Researcher: The target is a Vibrionaceae protein containing a cyanophage baseplate Pam3 plug gp18 domain: MKVKFSFNTYYSETRVSVTLDSVGYDIELIWLDVEELWIASVYQNGRAVTEGRVVVVDMDLFGNIPNVGKLTFEGEKPNRNNIGVDCFLFYYEVSNV

The starting binder is an antibody Fv, numbered sequentially along each chain: VH: EVQLVESGGGLIQPGGSLRLSCAASGFTFSSSDMSWVRQAPGKGLEWVSVIDSKGNIYYADSVKGRFTISRDNSKNTLYLQMSSLRAEDTAVYYCAREINMNIVYWGQGTMVTVSS VL: DIQMTQSPFTLSASVGDRVTITCRASQSIFSQLNWYQQKPGKAPKLLIYAANKLQSGVPSRFSGSESGTDFTLTISSLQPEDFATYYCQQNFMYPFTFGQGTKVEIK

Co-folded model of the target and the binder:
């Protein structure tokens, strides 16, 4: 399973609820106007899995969690207007192969 | 101009094997995600497999364990090794280029007929 | 796997008609839906990506919309070259899945 996420980035705060490998997550993106960057937070059952992470490409948001897939932004350097254009969030399942 | 040219289709008996090739030009092949999509005669489209530029591979359940997708970046060529072929594998097989998980460019297809 | 249910399977129309084709996903795919056009003996052509964005070179009479898991392709004024089969396809996750197709025929 490989998943590509779609966020409505018209809003400076946007959230999607998704099931990844039979586990439900909420993924939140917030644009910080002064800092000019996105931050990402991931929740499972209302509990933070990771919180307030600066969005940087090729960094695994699940990197400190054993035996889960990889959740990472890929593409061009993120800015206010390019999430879902040339910078994308992907989830890669844990492969048994 | 992006060009994708499939070859290697033909008539084969059930249980047989066949290798399809796709010659690619007009884009940087090594940085591109490449896929196979098939269409049985008079039927709809069915996605078969993808190999991305990083080497990750995904298959449709209907072909998993029987088909192997591969690429040779030095020859700008995509392959589909098909084995344990069945009558339901009879289709036109399209080579395709994906951009951001969108199937944007398609070849003209090669026909595979699996029949006794 | 995500099932894509397309309707109608066949549609008869005249040049100049407004044509609407619908597609329903079996789960949330957000806006990750593409529309393709296929003419007999030809490879498919991408028309719409991300539910409502026109691919380069596609005429503006084509449009897409979404509401929840329901997606619509609209041709505002059908032209002779638009008689073809249309497919929806989810690209939210691998494996990709297509709708069964809608054949648009001359009335």
């Amino acid at each position: 399973m490989k998943v590509k996420f779609s966020f409505n980035t018209y809003y400076s705060e946007t959230r999607v609820s998704v099931t990844l490998d039979s586990v439900g997550y909420d993924i939140e993106l917030i644009w910080l106007d002064v800092e000019e960057l996105w931050i990402a937070s991931v929740y499972q059952n209302g509990r933070a899995v990771t919180e307030g992470r600066v969005v940087v490409v090729d960094m695994d948001l699940f990197g400190n969690i054993p035996n889960v897939g990889k959740l990472t932004f890929e593409g061009e350097k993120p800015n206010r207007n390019n999430i879902g254009v040339d910078c994308f969030l992907f989830y890669y399942e844990v492969s048994n192969v | 101009e992006v060009q994708l040219v499939e070859s290697g289709g033909g008539l084969i008996q059930p249980g047989g094997s066949l290798r399809l090739s796709c010659a690619a030009s007009g884009f940087t092949f090594s940085s591109s995600d490449m896929s196979w999509v098939r269409q049985a005669p008079g039927k709809g489209l069915e996605w078969v497999s993808v190999i991305d530029s990083k080497g990750n591979i995904y298959y449709a359940d209907s072909v998993k364990g029987r088909f192997t997708i591969s690429r040779d970046n030095s020859k700008n060529t995509l392959y589909l090794q098909m084995s344990s072929l069945r009558a339901e594998d009879t289709a036109v097989y399209y080579c395709a280029r994906e951009i951001n998980m969108n199937i944007v460019y398609w070849g003209q297809g090669t026909m595979v007929t699996v029949s006794s | 796997d995500i099932q894509m249910t397309q309707s109608p399977f066949t549609l008869s129309a005249s040049v100049g008609d407004r044509v609407t084709i619908t597609c329903r996903a079996s789960q949330s795919i957000f806006s990750q839906l593409n529309w393709y056009q296929q003419k007999p003996g030809k490879a498919p052509k991408l028309l719409i990506y991300a539910a409502n964005k026109l691919q380069s070179g596609v005429p503006s009479r084509f449009s897409g919309s979404e509401s929840g898991t329901d997606f619509t392709l609209t041709i505002s004024s059908l032209q002779p070259e638009d008689f073809a089969t249309y497919y929806c396809q989810q690209n939210f996750m691998y494996p990709f899945t297509f709708g069964q197709g809608t054949k648009v025929e001359i009335k």

Where do they meet?

Modeller: Mostly along the target's N-terminal strand. In CDR-L3, VL Phe92 and Tyr94 form backbone hydrogen bonds with target Lys4 and Lys2, while VL Met93 rests on target Met1 and Val3. CDR-L1 lies by target Ser6 and Val16, CDR-H3 reaches target Phe88 and Phe90, and VH Lys54 in CDR-H2 forms a salt bridge with target Glu74.

Structures and outcomes alike are computed, so each verdict comes from a prediction rather than an assay.

Researcher: The first step is VL Phe92Leu. The original ring lies against target Val3 and Val18. What happens?

Modeller: The substitution is expected to reduce affinity, so the start remains the running best. The variant cannot be placed reliably. Leucine is hydrophobic too, but may cover the valines less well.

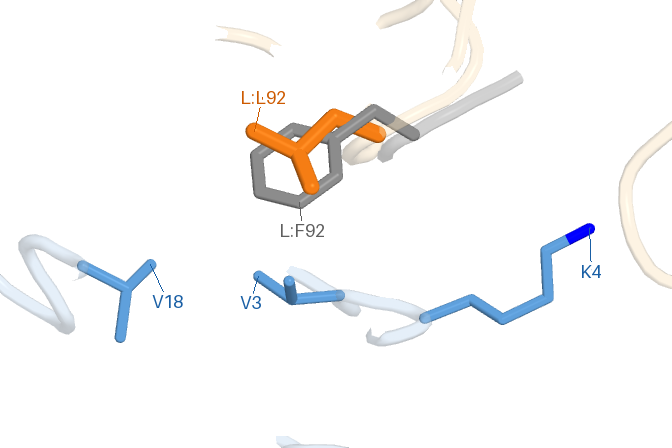
VL Phe92Leu beside target Val3, Lys4 and Val18, with the old side chain gray, the new one orange and target residues blue. Here and below, any dashes link polar atoms that lie close in one sampled model; the text follows the consensus of the predictions, so the two can differ.

Researcher: What about VH Met101Phe in CDR-H3, where methionine touches target Lys2, Lys4 and Phe90?

Modeller: Predicted affinity falls sharply, and the binding arrangement becomes uncertain. A rigid ring may not fit where flexible methionine does.

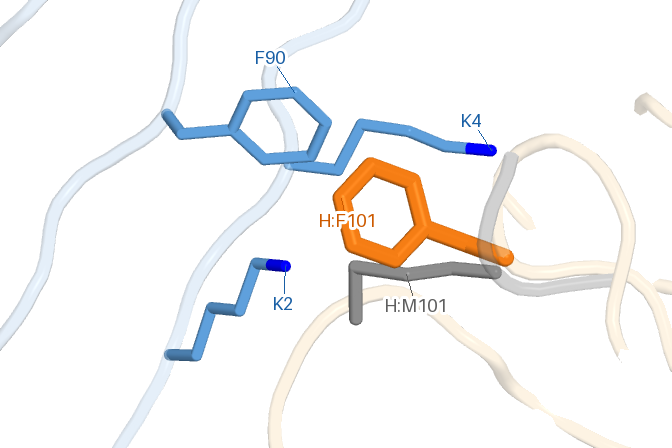
VH Met101Phe, overlaid on the earlier design's pose, with target Lys2, Lys4 and Phe90.

Researcher: Next is VH Tyr58Leu/VL Phe30Leu. The CDR-H2 tyrosine contacts target Met1 and Lys2, and the CDR-L1 phenylalanine contacts target Val16.

Modeller: Together they are expected to reduce affinity greatly. No dependable structure emerges. Losing either broad aromatic surface could matter, but their effects cannot be separated.

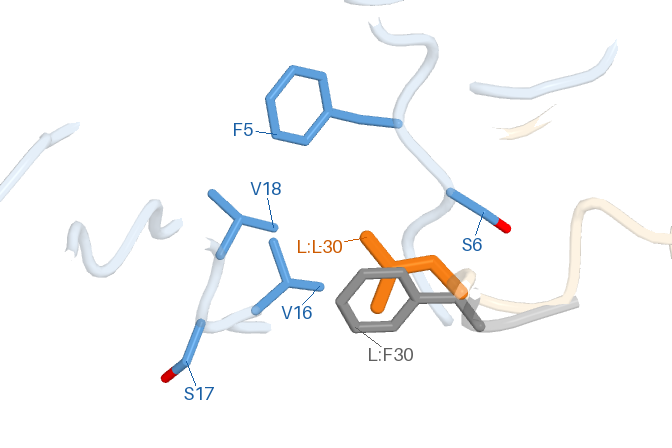
VL Phe30Leu with target Phe5, Ser6, Val16, Ser17 and Val18.

Researcher: VL Tyr94 leans on target Lys2 as well as bonding to its backbone. How does VL Tyr94Phe fare?

Modeller: A large loss of affinity is predicted, although only the hydroxyl goes. That suggests the hydroxyl matters, but the starting contacts do not show why, and the variant's are uncertain.

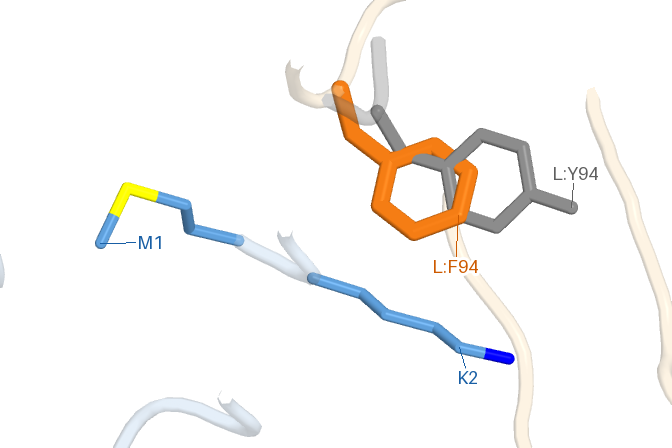
VL Tyr94Phe, overlaid on the earlier design's pose, with target Met1 and Lys2.

Researcher: And VL Tyr94Ala, putting a methyl group in place of the ring beside target Lys2?

Modeller: This too is expected to reduce affinity steeply, and it yields no trustworthy placement. Alanine can in principle make the same backbone bond, so the side chain probably contributes something of its own.

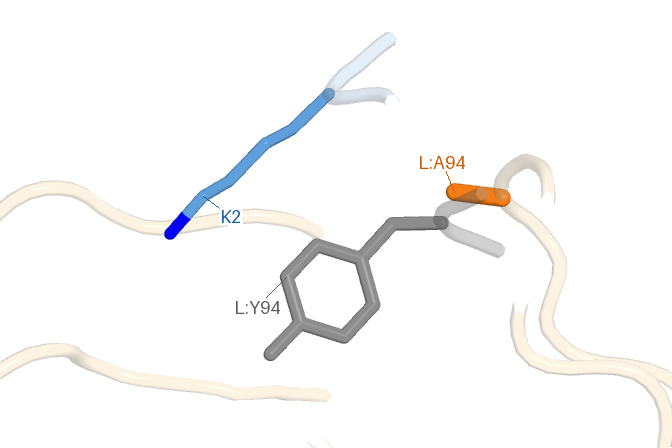
VL Tyr94Ala, overlaid on the earlier design's pose, with target Lys2.

Researcher: VL Tyr94Asp swaps the same ring for a negative charge near target Lys2. What follows?

Modeller: Modelled affinity is again far lower. The complex is too uncertain to show a salt bridge. These replacements together suggest that both ring and hydroxyl count, and tyrosine stays.

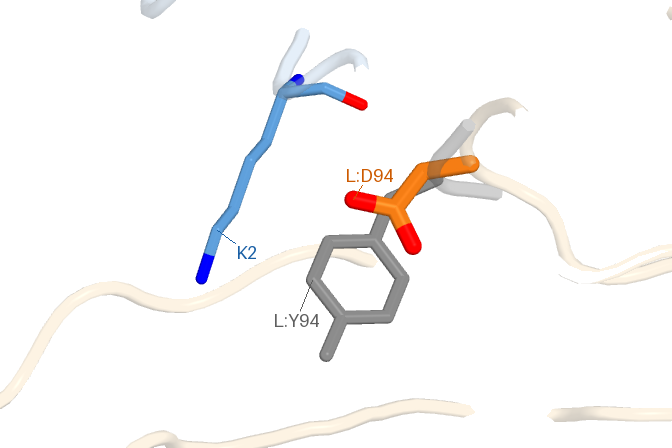
VL Tyr94Asp with target Lys2.

Researcher: What does VH Tyr58Arg do, replacing the ring against target Met1 and Lys2?

Modeller: It is expected to reduce affinity greatly, leaving the start as the running best. Its contacts are unresolved, though a positive charge could plausibly repel target Lys2.

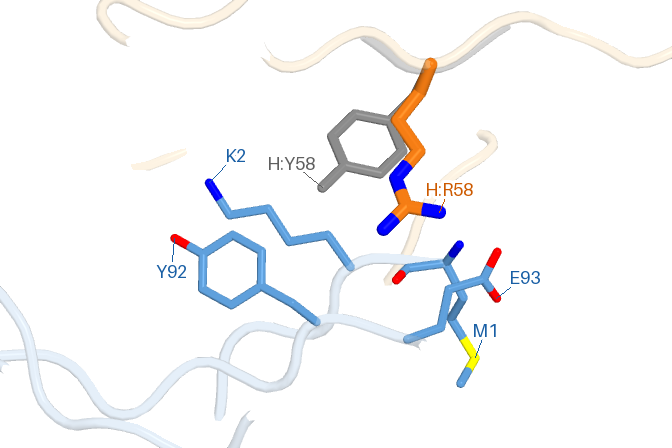
VH Tyr58Arg, overlaid on the earlier design's pose, with target Met1, Lys2, Tyr92 and Glu93.

Researcher: VH Tyr58Phe/VL Ser31Asn changes that tyrosine along with a CDR-L1 serine that only grazes target Ser6. What is the result?

Modeller: The pair is expected to enhance affinity and becomes the running best. VH Phe58 keeps target Met1 and Lys2 and adds target Tyr92. VL Asn31 hydrogen-bonds to target Ser6, and VL Gln32 gains a bond to the backbone of target Lys4. The extra packing, the new bonds or both may be responsible.

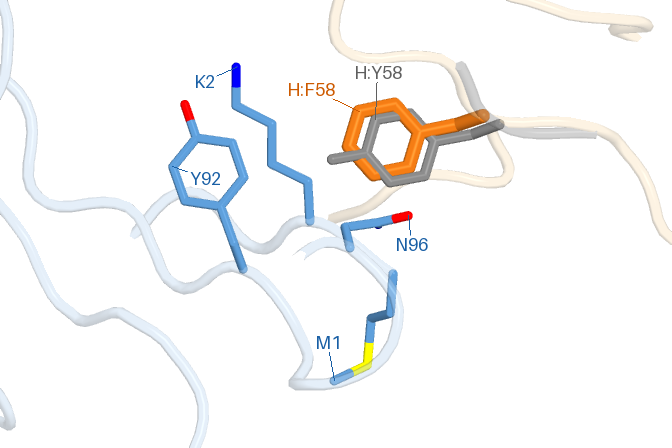
VH Tyr58Phe with target Met1, Lys2, Tyr92 and Asn96.

Researcher: From there comes VH Phe58Tyr/VL Gln32Asn. The phenylalanine has those contacts, while the CDR-L1 glutamine hydrogen-bonds to target Lys4 and lies against it and target Ser6.

Modeller: Predicted affinity drops, so neither is kept. VH Tyr58 loses target Tyr92, and VL Asn32 retains only the bond to the backbone of target Lys4. Either loss could explain the drop.

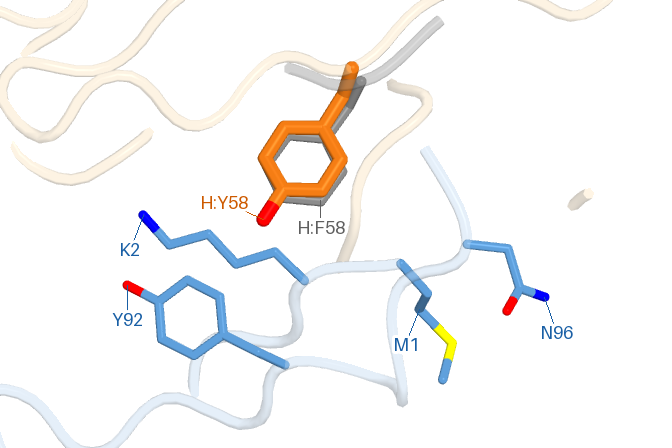
VH Phe58Tyr with target Met1, Lys2, Tyr92 and Asn96.

Researcher: How about VH Ile57Pro, at a CDR-H2 position with no lasting target contact?

Modeller: It is expected to reduce affinity. Proline makes no lasting contact either, so the interface offers no explanation. Its constrained backbone might disturb the neighbouring VH Phe58.

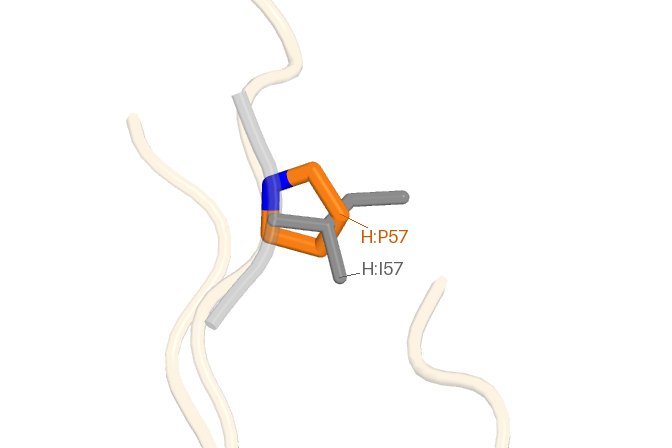
VH Ile57Pro, with no target residue near enough to draw.

Researcher: Now take VL Asn31Ser/Gln32Asn, changing the residues that hydrogen-bond to target Ser6 and Lys4.

Modeller: The prediction is weaker binding than the running best. VL Ser31 only brushes target Ser6, and VL Asn32 keeps just the bond to the backbone of target Lys4, although VH Phe58 gains target Asn96. Asparagine may be too short at VL 32, but neither step containing it isolates that effect.

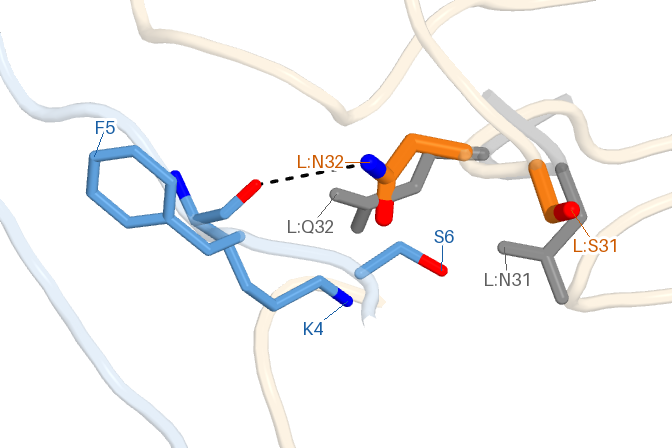
VL Asn31Ser/Gln32Asn with target Lys4, Phe5 and Ser6.

Researcher: And VL Asn31Gly/Gln32Asp, at the same partners of target Ser6 and Lys4?

Modeller: Affinity is expected to stay about level, and the running best stands. VL Gly31 has no stable contact and VL Phe30 loses target Val16, while VL Asp32 takes over the bond to target Ser6. Its charge near target Lys4 might offset the losses, though no salt bridge appears.

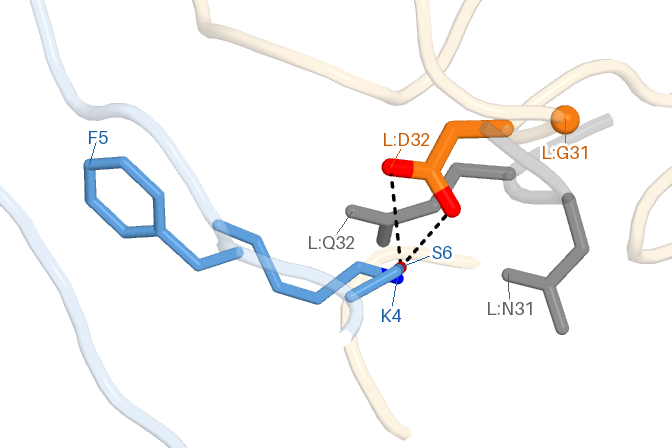
VL Asn31Gly/Gln32Asp with target Lys4, Phe5 and Ser6.

Researcher: In CDR-H2, VH Asp52 makes glancing contact with target Lys2. What comes of VH Asp52Glu?

Modeller: This substitution is expected to enhance affinity and is carried forward. Glutamate lies against target Lys2 and forms a salt bridge with it. The extra methylene probably brings the same charge within reach.

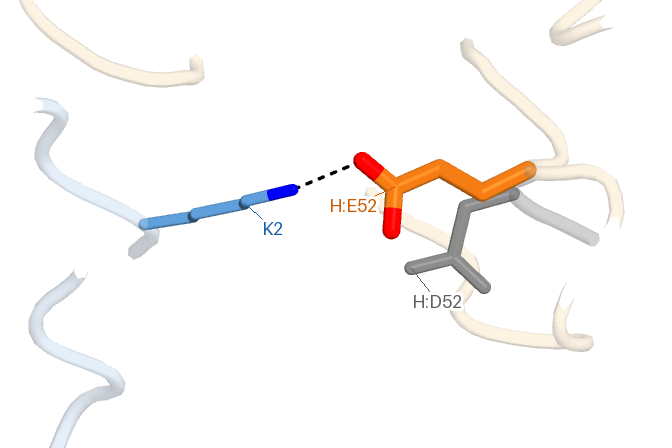
VH Asp52Glu with target Lys2.

Researcher: Then there is VL Gln32Leu. The glutamine touches target Lys4 and hydrogen-bonds to both its side chain and its backbone.

Modeller: A large gain in affinity is predicted, making this the running best. Leucine gives up those bonds and nestles against target Lys4 and Ser6. VL Phe30 gains target Phe5 and Val18, and VL Phe92 recovers its starting contact with target Val18. Lysine has a long hydrocarbon stem, and a nonpolar neighbour may suit it while letting the nearby rings settle closer.

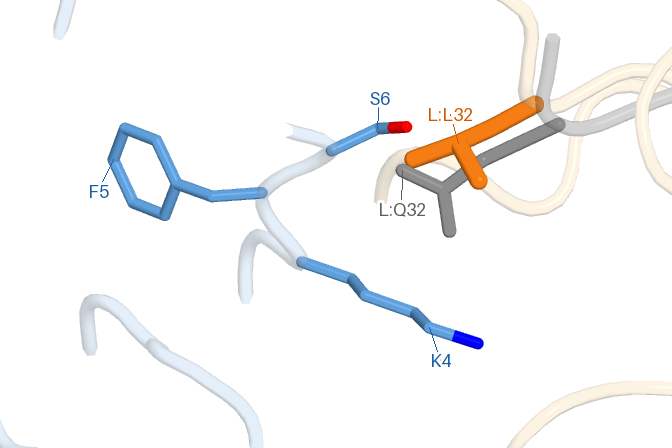
VL Gln32Leu with target Lys4, Phe5 and Ser6.

Researcher: What about VH Met101Tyr, with methionine still among target Lys2, Lys4 and Phe90?

Modeller: It is expected to reduce affinity sharply. Tyrosine hydrogen-bonds to target Lys2 and still touches the other two, but VL Phe92 loses target Val18. As with phenylalanine, a ring seems to fit poorly here, even with a new bond.

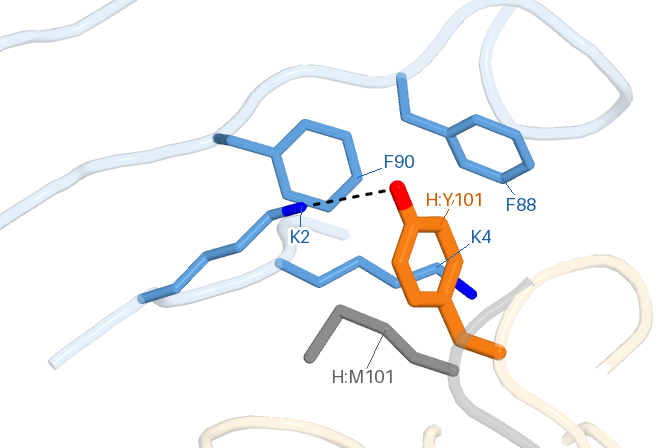
VH Met101Tyr with target Lys2, Lys4, Phe88 and Phe90.

Researcher: VL Phe92Gln puts an amide where the ring meets target Val3 and Val18. How does it compare?

Modeller: Expected affinity is much lower. Glutamine keeps the backbone bond with target Lys4 and the contact with target Val3, but misses target Val18. Taken with the leucine result, this suggests that spanning both valines takes a large hydrophobic surface.

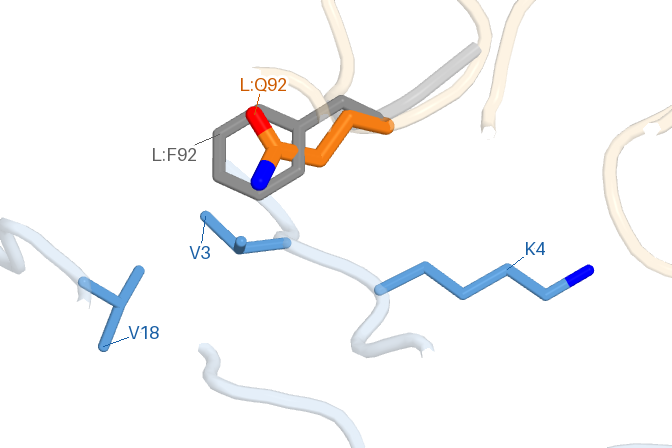
VL Phe92Gln with target Val3, Lys4 and Val18.

Researcher: Consider VL Phe30Thr/Leu32Glu. The phenylalanine covers target Phe5, Ser6, Val16 and Val18, and the leucine meets target Lys4 and Ser6.

Modeller: The pair is expected to reduce affinity greatly. VL Glu32 keeps leucine's partners and adds a salt bridge to target Lys4, but VL Thr30 only skims target Ser6 and Val18. Lost ring packing may outweigh the charge pair, though glutamate could carry its own cost.

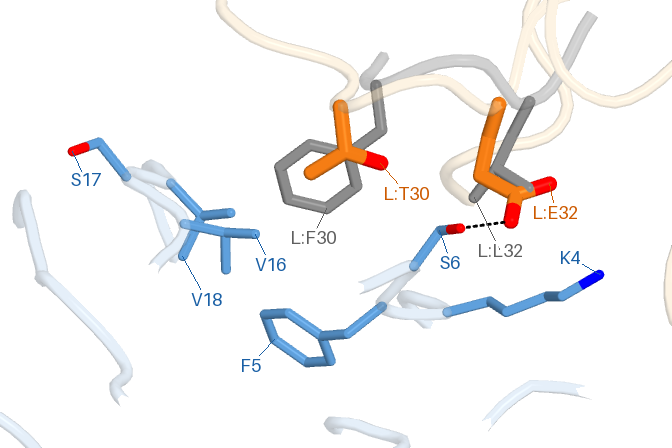
VL Phe30Thr/Leu32Glu with target Lys4, Phe5, Ser6, Val16, Ser17 and Val18.

Researcher: And VL Phe30Lys alone, replacing the ring over that same patch?

Modeller: Predicted affinity falls a long way, so phenylalanine stays. Lysine trades the packing for a hydrogen bond to the backbone of target Ser17, and VL Phe92 loses target Val18. A polar contact appears to be a poor exchange for covering this largely nonpolar surface.

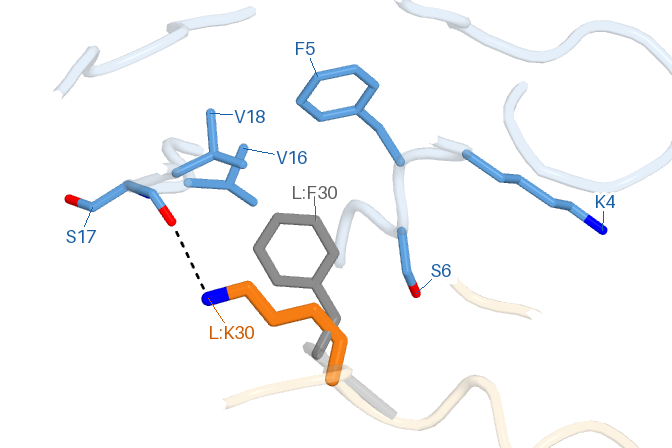
VL Phe30Lys with target Lys4, Phe5, Ser6, Val16, Ser17 and Val18.

Researcher: Which design comes out best overall?

Modeller: The one carrying VH Asp52Glu/Tyr58Phe and VL Ser31Asn/Gln32Leu. Its interface is confidently modelled, and its predicted affinity is far above that of the start: VH: EVQLVESGGGLIQPGGSLRLSCAASGFTFSSSDMSWVRQAPGKGLEWVSVIESKGNIFYADSVKGRFTISRDNSKNTLYLQMSSLRAEDTAVYYCAREINMNIVYWGQGTMVTVSS VL: DIQMTQSPFTLSASVGDRVTITCRASQSIFNLLNWYQQKPGKAPKLLIYAANKLQSGVPSRFSGSESGTDFTLTISSLQPEDFATYYCQQNFMYPFTFGQGTKVEIK

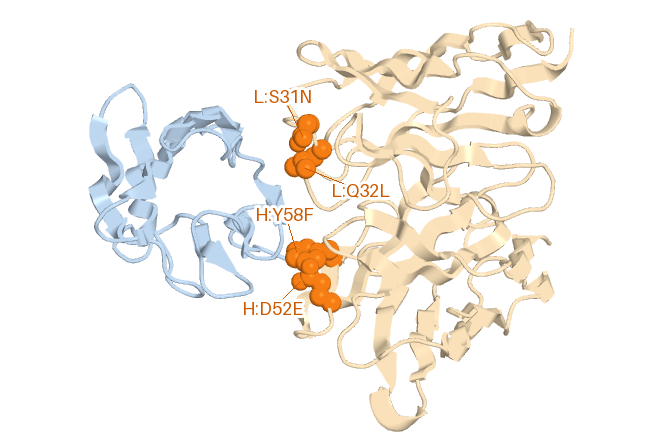
The whole final complex, with the target pale blue, the binder pale orange and side chains that differ from the start as orange spheres.

Researcher: So what does this target want from a binder?

Modeller: The predictions favor backbone pairing of CDR-L3 with target Lys2 and Lys4, surrounded by close nonpolar packing. That means phenylalanine at VL 30 and VL 92 over the target's valines, leucine at VL 32 against target Lys4, tyrosine at VL 94, and flexible methionine at VH 101.

Around that core, they favor an acid long enough to reach target Lys2, as VH Glu52 is. VH Phe58 and VL Asn31 are favored as a pair, with their separate shares unknown. VH Lys54, VH Asn100 and VL Met93 keep their starting contacts, but no step tests them.

The predictions argue against rings at VH 101, arginine at VH 58, proline at VH 57, trimming VL Tyr94, and smaller or polar residues at VL 30 and VL 92. On this surface, a new hydrogen bond or salt bridge is not expected to enhance affinity when it comes at the cost of packing around target Val18.